A minibinder against an archaeal TrmB N-terminal domain-containing protein

The surface this binder covered ran from a helix onto neighbouring strands, mixing exposed tyrosines with polar and charged side chains. It belonged to an archaeal transcription regulator, a TrmB N-terminal domain-containing protein, and the binder was a helical design of 77 residues. All structures and binding outcomes here were computed, not measured.

Target sequence: MPRSIPEMIRGNFKCDDIAKCILGLKTIDIDAYKVLVIKGPMTAESLGEILTRERSTAYRSLQNLMTSGLVHRETKTITEGGYYYEYKALEPAKLKEMVEGNIDDWYNKMKKIAANIDKEIMK

Starting binder: NELERAVRRVRRARDPAREAARYLERLLRRGADGQEIGRFAVALMRADPDNDPRGPQSGALLEADREISRAYRRLAQ

This is the structural model for those sequences.
Amino acid sequence: MPRSIPEMIRGNFKCDDIAKCILGLKTIDIDAYKVLVIKGPMTAESLGEILTRERSTAYRSLQNLMTSGLVHRETKTITEGGYYYEYKALEPAKLKEMVEGNIDDWYNKMKKIAANIDKEIMK
Amino acid sequence: NELERAVRRVRRARDPAREAARYLERLLRRGADGQEIGRFAVALMRADPDNDPRGPQSGALLEADREISRAYRRLAQ
């Protein structure tokens, strides 16, 4: 893990997937997102089958993706009554916008905190 | 705590959809993004004893889930 921002800029920092770093997602969550993008909206059960994972694991990834705002669910009806959830991913263009926005917000916040560092360091 | 209070309010309301819509409208008016909508959706799901990832087990929060979907679609525009 890099010790400083200059080290990250010089290429000492690696983030295998920027979405994981910025949005706090795990590899399995990104895999689930990709499946939803490629194959379209589906149930949690179908997602688990495609990922070869238990339903509870697929559901945990869906919750993480929903918390991050990349996935939402819609209630669908069955003809004779009853309901089920269908999970839908935002397209990658919206993911890009979200990641870029988080970076901008972080940058602006850091600049504001650092604005008085010349005075703060001397106490 | 705002989130926790909002979830509690929705859970206790005679009309959970109305309370959810009020909170969601407040979020949208202040420029909330998909992450804030998502945090509310998941917090409400986790507070619901009838929560089921396959689909709603009762109608009590069905309309609240629909309000969340509506808010998300507004944000996507």
């Amino acid at each position: 893990m890099p010790r400083s921002i200059p080290e990250m800029i010089r290429g000492n920092f690696k983030c295998d997937d920027i979405a994981k770093c910025i949005l706090g997602l795990k590899t399995i969550d990104i895999d689930a997102y990709k499946v939803l993008v490629i194959k379209g909206p589906m149930t949690a059960e179908s997602l688990g089958e495609i990922l070869t994972r238990e339903r509870s694991t697929a559901y945990r990834s869906l919750q993480n993706l929903m918390t991050s705002g990349l996935v939402h669910r819609e209630t669908k009806t069955i003809t004779e009554g009853g309901y089920y959830y269908e999970y839908k991913a935002l397209e990658p263009a919206k993911l890009k916008e979200m990641v870029e926005g988080n970076i901008d917000d972080w940058y602006n916040k850091m600049k504001k905190i650092a604005a008085n560092i010349d005075k703060e360091i001397m106490k | 705590n705002e989130l926790e209070r909002a979830v509690r309010r929705v859970r206790r309301a005679r009309d959970p959809a109305r309370e959810a819509a009020r909170y969601l409208e407040r979020l949208l008016r202040r420029g909330a993004d998909g992450q804030e909508i998502g945090r509310f959706a998941v917090a409400l799901m986790r507070a619901d004893p009838d929560n089921d990832p396959r689909g709603p087990q009762s109608g009590a929060l069905l309309e609240a889930d629909r309000e969340i979907s509506r808010a998300y679609r507004r944000l996507a525009q």

Each mutant was made from the running best, initially the starting design.

D65E likely made a looser binder than the running best, by prediction. On binder helix 4, D65 had formed a salt bridge with target R73 and both hydrogen-bonded to and rested against target Y85. Glutamate kept the charge and added a methylene, but the mutant could not be docked reliably.

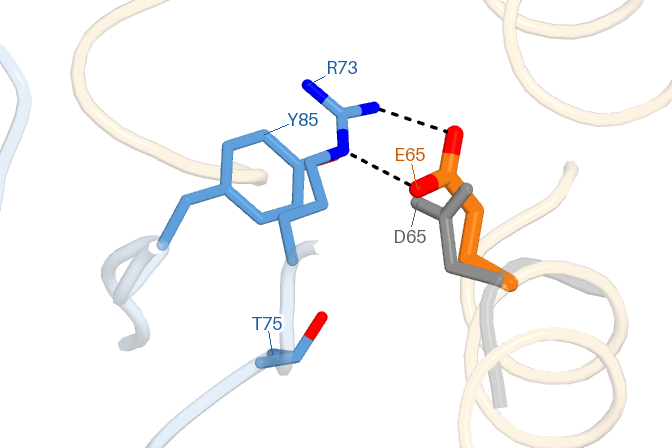
D65E beside target R73, T75 and Y85, with the old side chain gray, the new one orange and target residues blue. Throughout, dashed lines are the polar contacts of just the one model drawn; only those that persist from model to model count as bonds in the text.

Per the model, binding after D65Q moved sharply downward. No trustworthy pose emerged, though a neutral amide could not have kept the salt bridge to target R73.

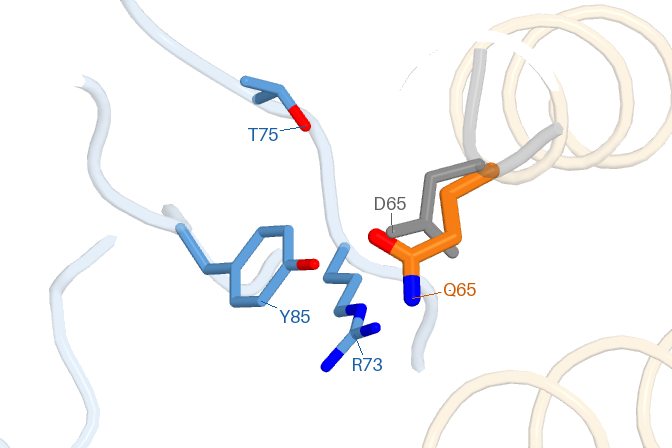
D65Q laid onto the earlier pose, with target R73, T75 and Y85.

Carrying Q35E, the design was predicted to bind more weakly than the running best. Q35, on binder helix 3, had leaned on target S68. The mutant's placement was uncertain, but a carboxylate may have been costly to desolvate against that uncharged patch.

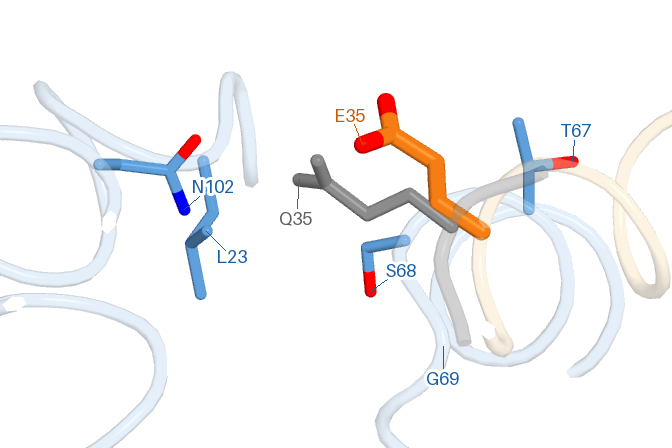
Q35E near target T67, S68 and N102.

For A20V, binding was expected to be stronger than the running best's, and the substitution was kept. Neither residue at this helix 2 position touched the target steadily. Elsewhere, binder Q35 gained a hydrogen bond to target N102, binder V42 met target Q63, binder M45 left target Y59, and binder N51 switched its hydrogen bond from target Y59 to R73. The larger valine perhaps adjusted the binder's own packing.

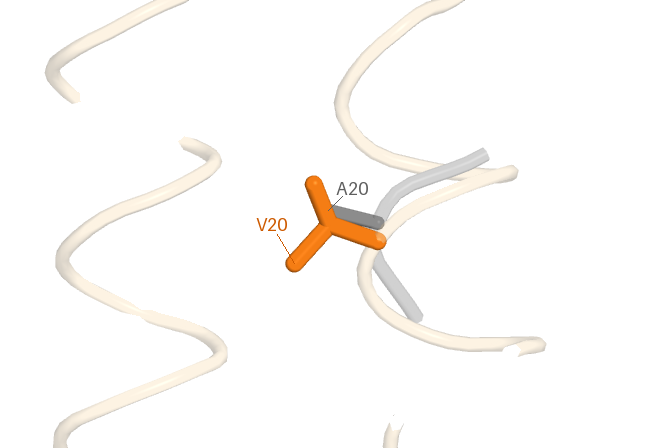
A20V, with no target residue close enough to draw.

N51L made predicted binding much weaker. This binder loop asparagine had hydrogen-bonded to target R73, which a leucine side chain cannot do. That loss was a plausible cause, although there was no dependable complex to inspect.

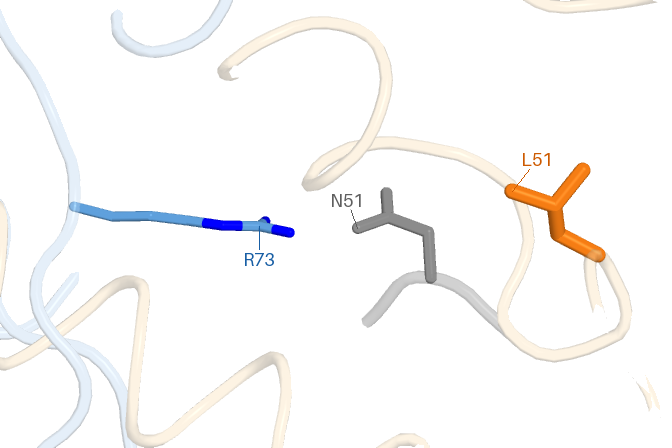
N51L laid onto the earlier pose, with target R73.

R54L was a large loss for modelled binding. Binder R54, in the same loop, had made a main-chain hydrogen bond with target Y85 while sitting near the like charge of target R55. Leucine removed that possible repulsion, yet no clear binding mode remained. The contacts did not explain this.

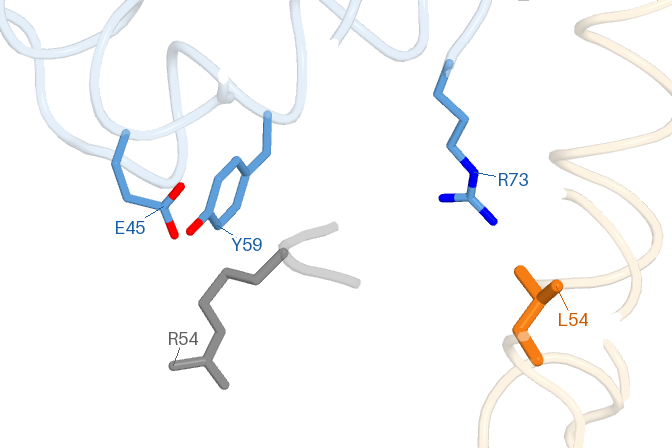
R54L laid onto the earlier pose, with target E45, Y59 and R73.

D65F was predicted to give a far looser binder than the running best. The mutant found no convincing placement. A phenyl ring might have stacked on target Y85, but it offered neither a hydrogen bond to that tyrosine nor a countercharge for target R73.

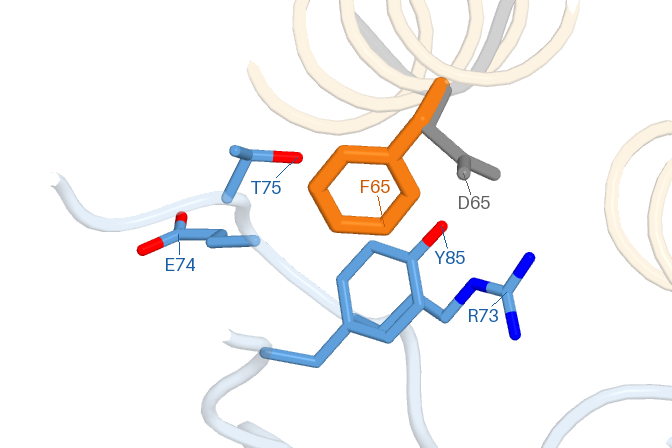
D65F laid onto the earlier pose, with target R73, E74, T75 and Y85.

After D33S, computed binding moved neither up nor down, so aspartate stayed. Neither side chain in this binder loop held a steady target contact, and binder Q35 lost its packing against target M98 at no evident cost.

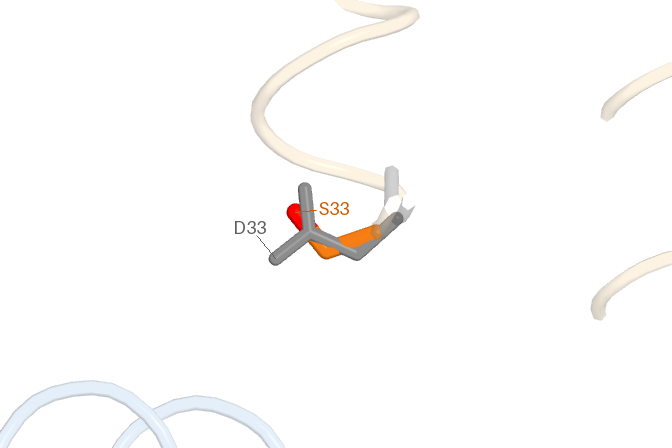
D33S, with no target residue close enough to draw.

With Q35Y, the binder was probably weaker than the running best, according to the model. Glutamine had lain against target S68 and M98 and hydrogen-bonded to N102. Tyrosine kept only S68, suggesting that the rigid ring could not follow the amide's path.

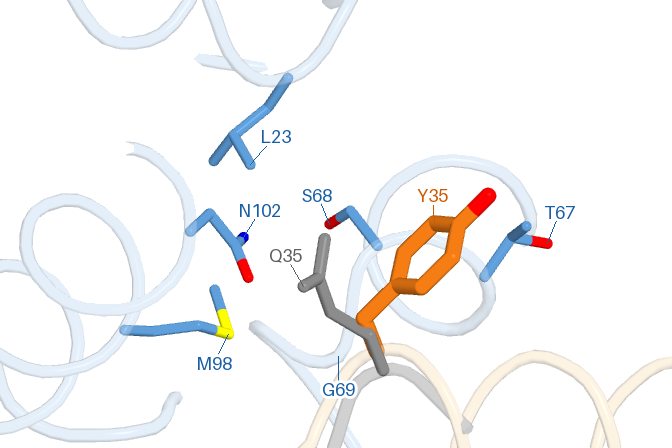
Q35Y near target S68, M98 and N102.

For D65Q, now alongside V20, expected binding was much weaker than the running best's. The salt bridge to target R73 became a hydrogen bond, the contacts with target Y85 vanished, and the pose shifted. Binder M45 picked up target Y59 and Q63, and binder D50 bonded to target Y83, but binder Q35 left target M98 and N102, and binder V42 left target T67. The charge seemed to hold the wider interface in register.

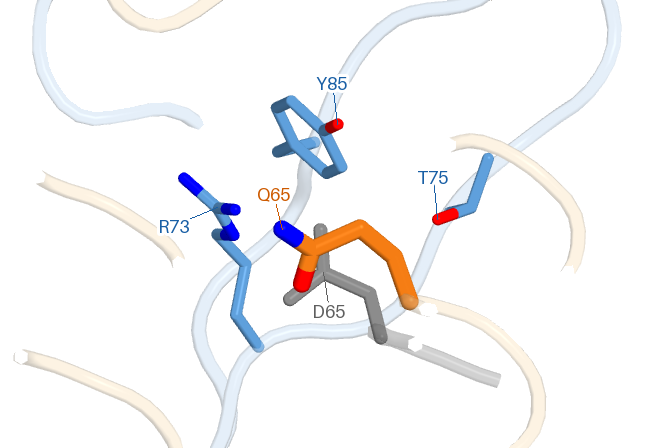
D65Q beside target R73, T75 and Y85.

D65E, also alongside V20, made predicted binding stronger and was carried forward. Glutamate kept the salt bridge to target R73 and the packing against Y85, though not the hydrogen bond to that tyrosine, while binder P56 lost touch with target Y84. Nothing there accounted for a gain. Because the same substitution had hurt the starting design, V20 presumably let the binder accommodate the longer side chain.

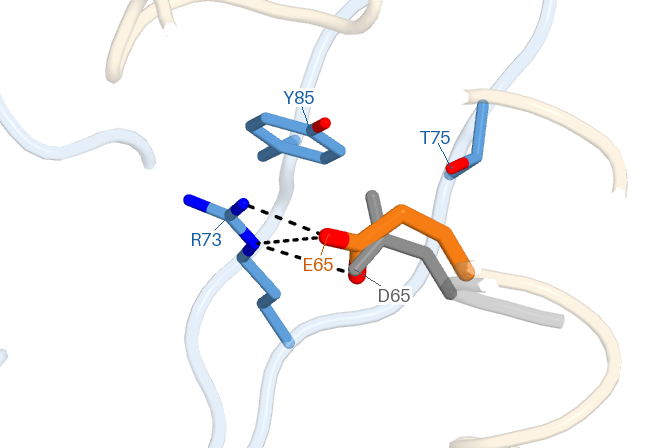
D65E beside target R73, T75 and Y85.

Q35N was a heavy loss for computed binding. Shorter by a methylene, the amide bonded to the backbone of target T67 instead of to N102. Reach apparently mattered as well as polarity.

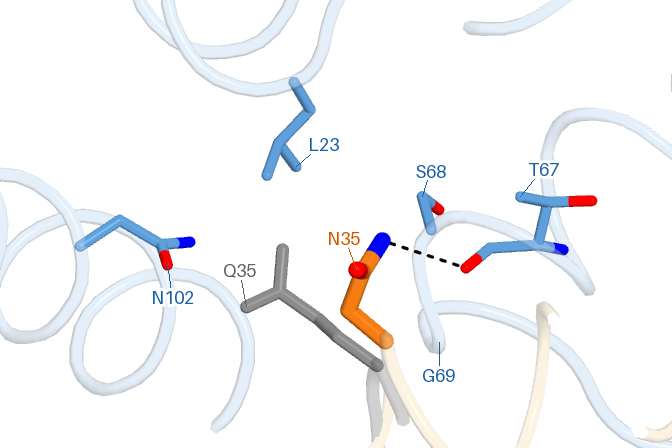
Q35N near target T67, S68 and N102.

L62V left the modelled binder neither tighter nor looser than the running best, and leucine was retained. On binder helix 4, valine covered target T75 and Y83 as leucine had, so a smaller hydrophobe seemed sufficient. Binder P56 regained target Y84, while binder N51 lost its bond to target R73.

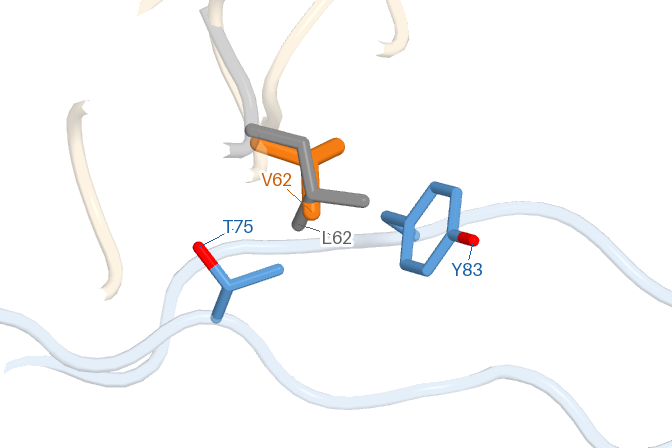
L62V beside target T75 and Y83.

Per the model, binding after E65Y fell steeply. No reliable pose replaced the one in which glutamate had paired with target R73 and lain against Y85. As with phenylalanine, lost charge and added bulk could both have contributed.

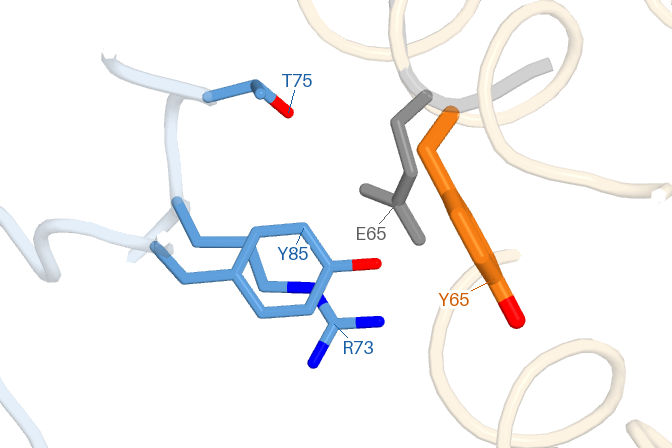
E65Y laid onto the earlier pose, with target R73, T75 and Y85.

Carrying E65N, the binder was predicted to be far weaker than the running best. It too could not be placed with confidence. Since asparagine is small and polar, the missing charge opposite target R73 looked a better common explanation than bulk.

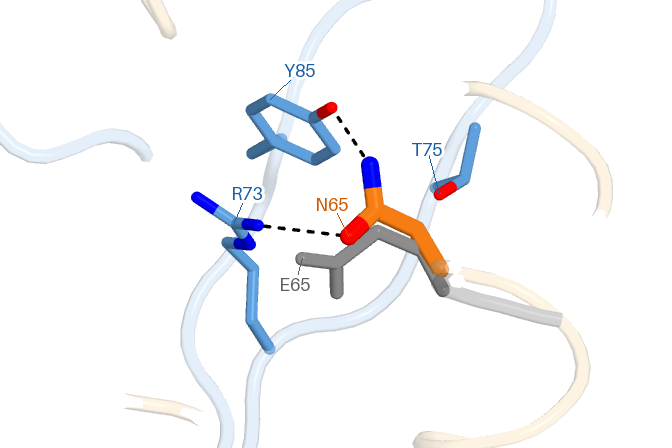
E65N beside target R73, T75 and Y85.

For M45Q, binding was expected to be weaker than the running best's. From binder helix 3, methionine had spread across target Y59, Q63, M66 and R73, whereas glutamine touched only R73. It apparently gave up packing without earning a polar bond in return.

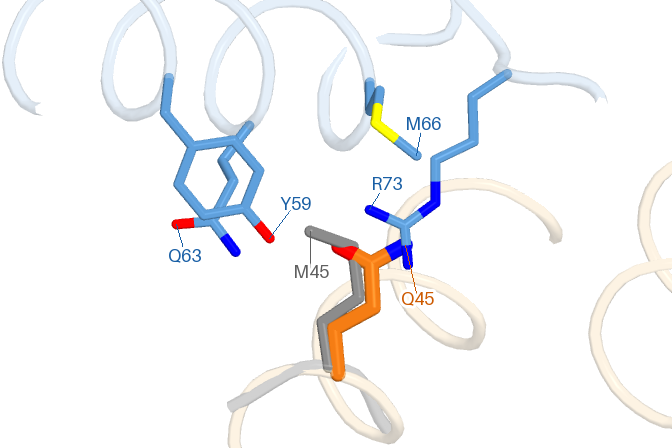
M45Q among target Y59, Q63, M66 and R73.

D52W made modelled binding much weaker. In the binder loop, aspartate had merely grazed target Y85. Tryptophan settled against target Y59 and Y87, and binder R39 replaced V42 against target T67, but binder P53 lost its backbone hydrogen bond to target Y87. The indole may have won its contacts by disturbing the loop.

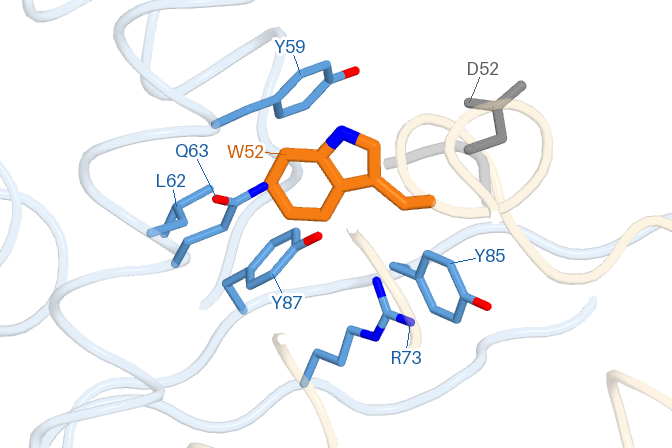
D52W near target Y59, Y85 and Y87.

G34L was a gain for predicted binding and was kept. At the start of binder helix 3, glycine had only brushed target G69, while leucine reached target L90 and M98, plausibly burying hydrophobic surface that had gone unused. On helix 4, binder Y72 gained packing against target G69 and a hydrogen bond to its backbone, and the binder's own R73 regained a salt bridge with target E74.

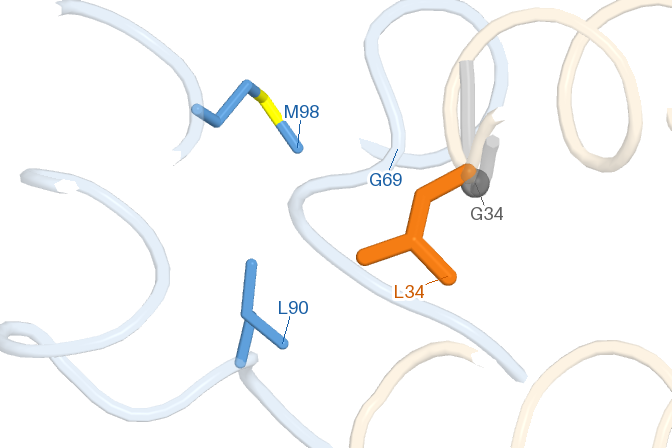
G34L near target G69, L90 and M98.

M45D likely left predicted binding neither tighter nor looser than the running best's, so methionine stayed. Aspartate exchanged packing against target Q63, M66 and R73 for a hydrogen bond to Y59 and a salt bridge to R73. Binder R46 and N51 lost their bonds to target Q63 and R73, respectively, and the gains and losses seemed to cancel.

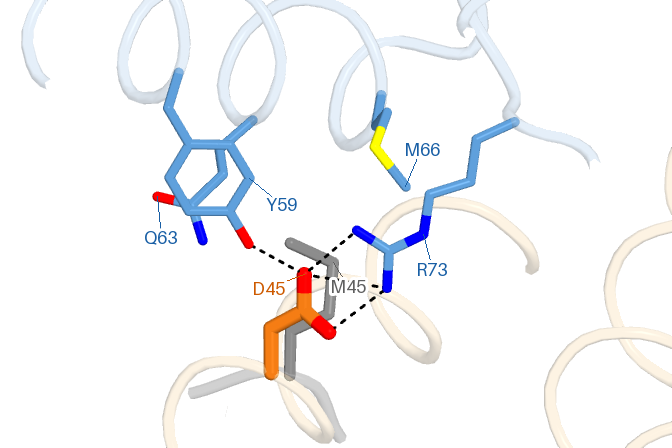
M45D among target Y59, Q63, M66 and R73.

The best design overall was A20V+G34L+D65E, predicted to bind far better than the start, with a confidently modelled interface.

Final binder: NELERAVRRVRRARDPAREVARYLERLLRRGADLQEIGRFAVALMRADPDNDPRGPQSGALLEAEREISRAYRRLAQ

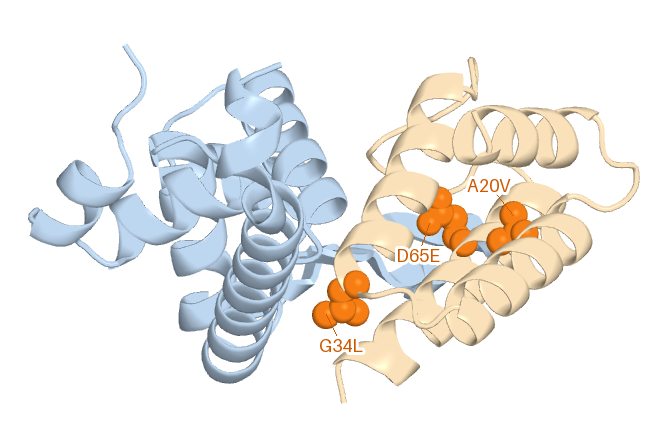
The final complex, with the target pale blue, the binder pale orange and the side chains of A20V+G34L+D65E as orange spheres.

Above all, the predictions favored a carboxylate at binder position 65, paired with target R73 and lying against Y85. Aspartate was preferred with alanine at binder position 20, and glutamate once valine stood there. On helix 3, they favored leucine at 34 against target L90 and M98, and glutamine at 35 to reach target N102. Binder position 45 accepted either methionine's packing or aspartate's polar bonds, and position 62 either leucine or valine over target T75 and Y83.

The predictions disfavored amides and aromatic rings at binder position 65, shorter, acidic or aromatic replacements at 35, and glutamine at 45. The binder loop that met target Y59, R73, Y85 and Y87 fared best with N51, D52 and R54 intact, since the hydrophobic replacement tried at each carried a large predicted cost.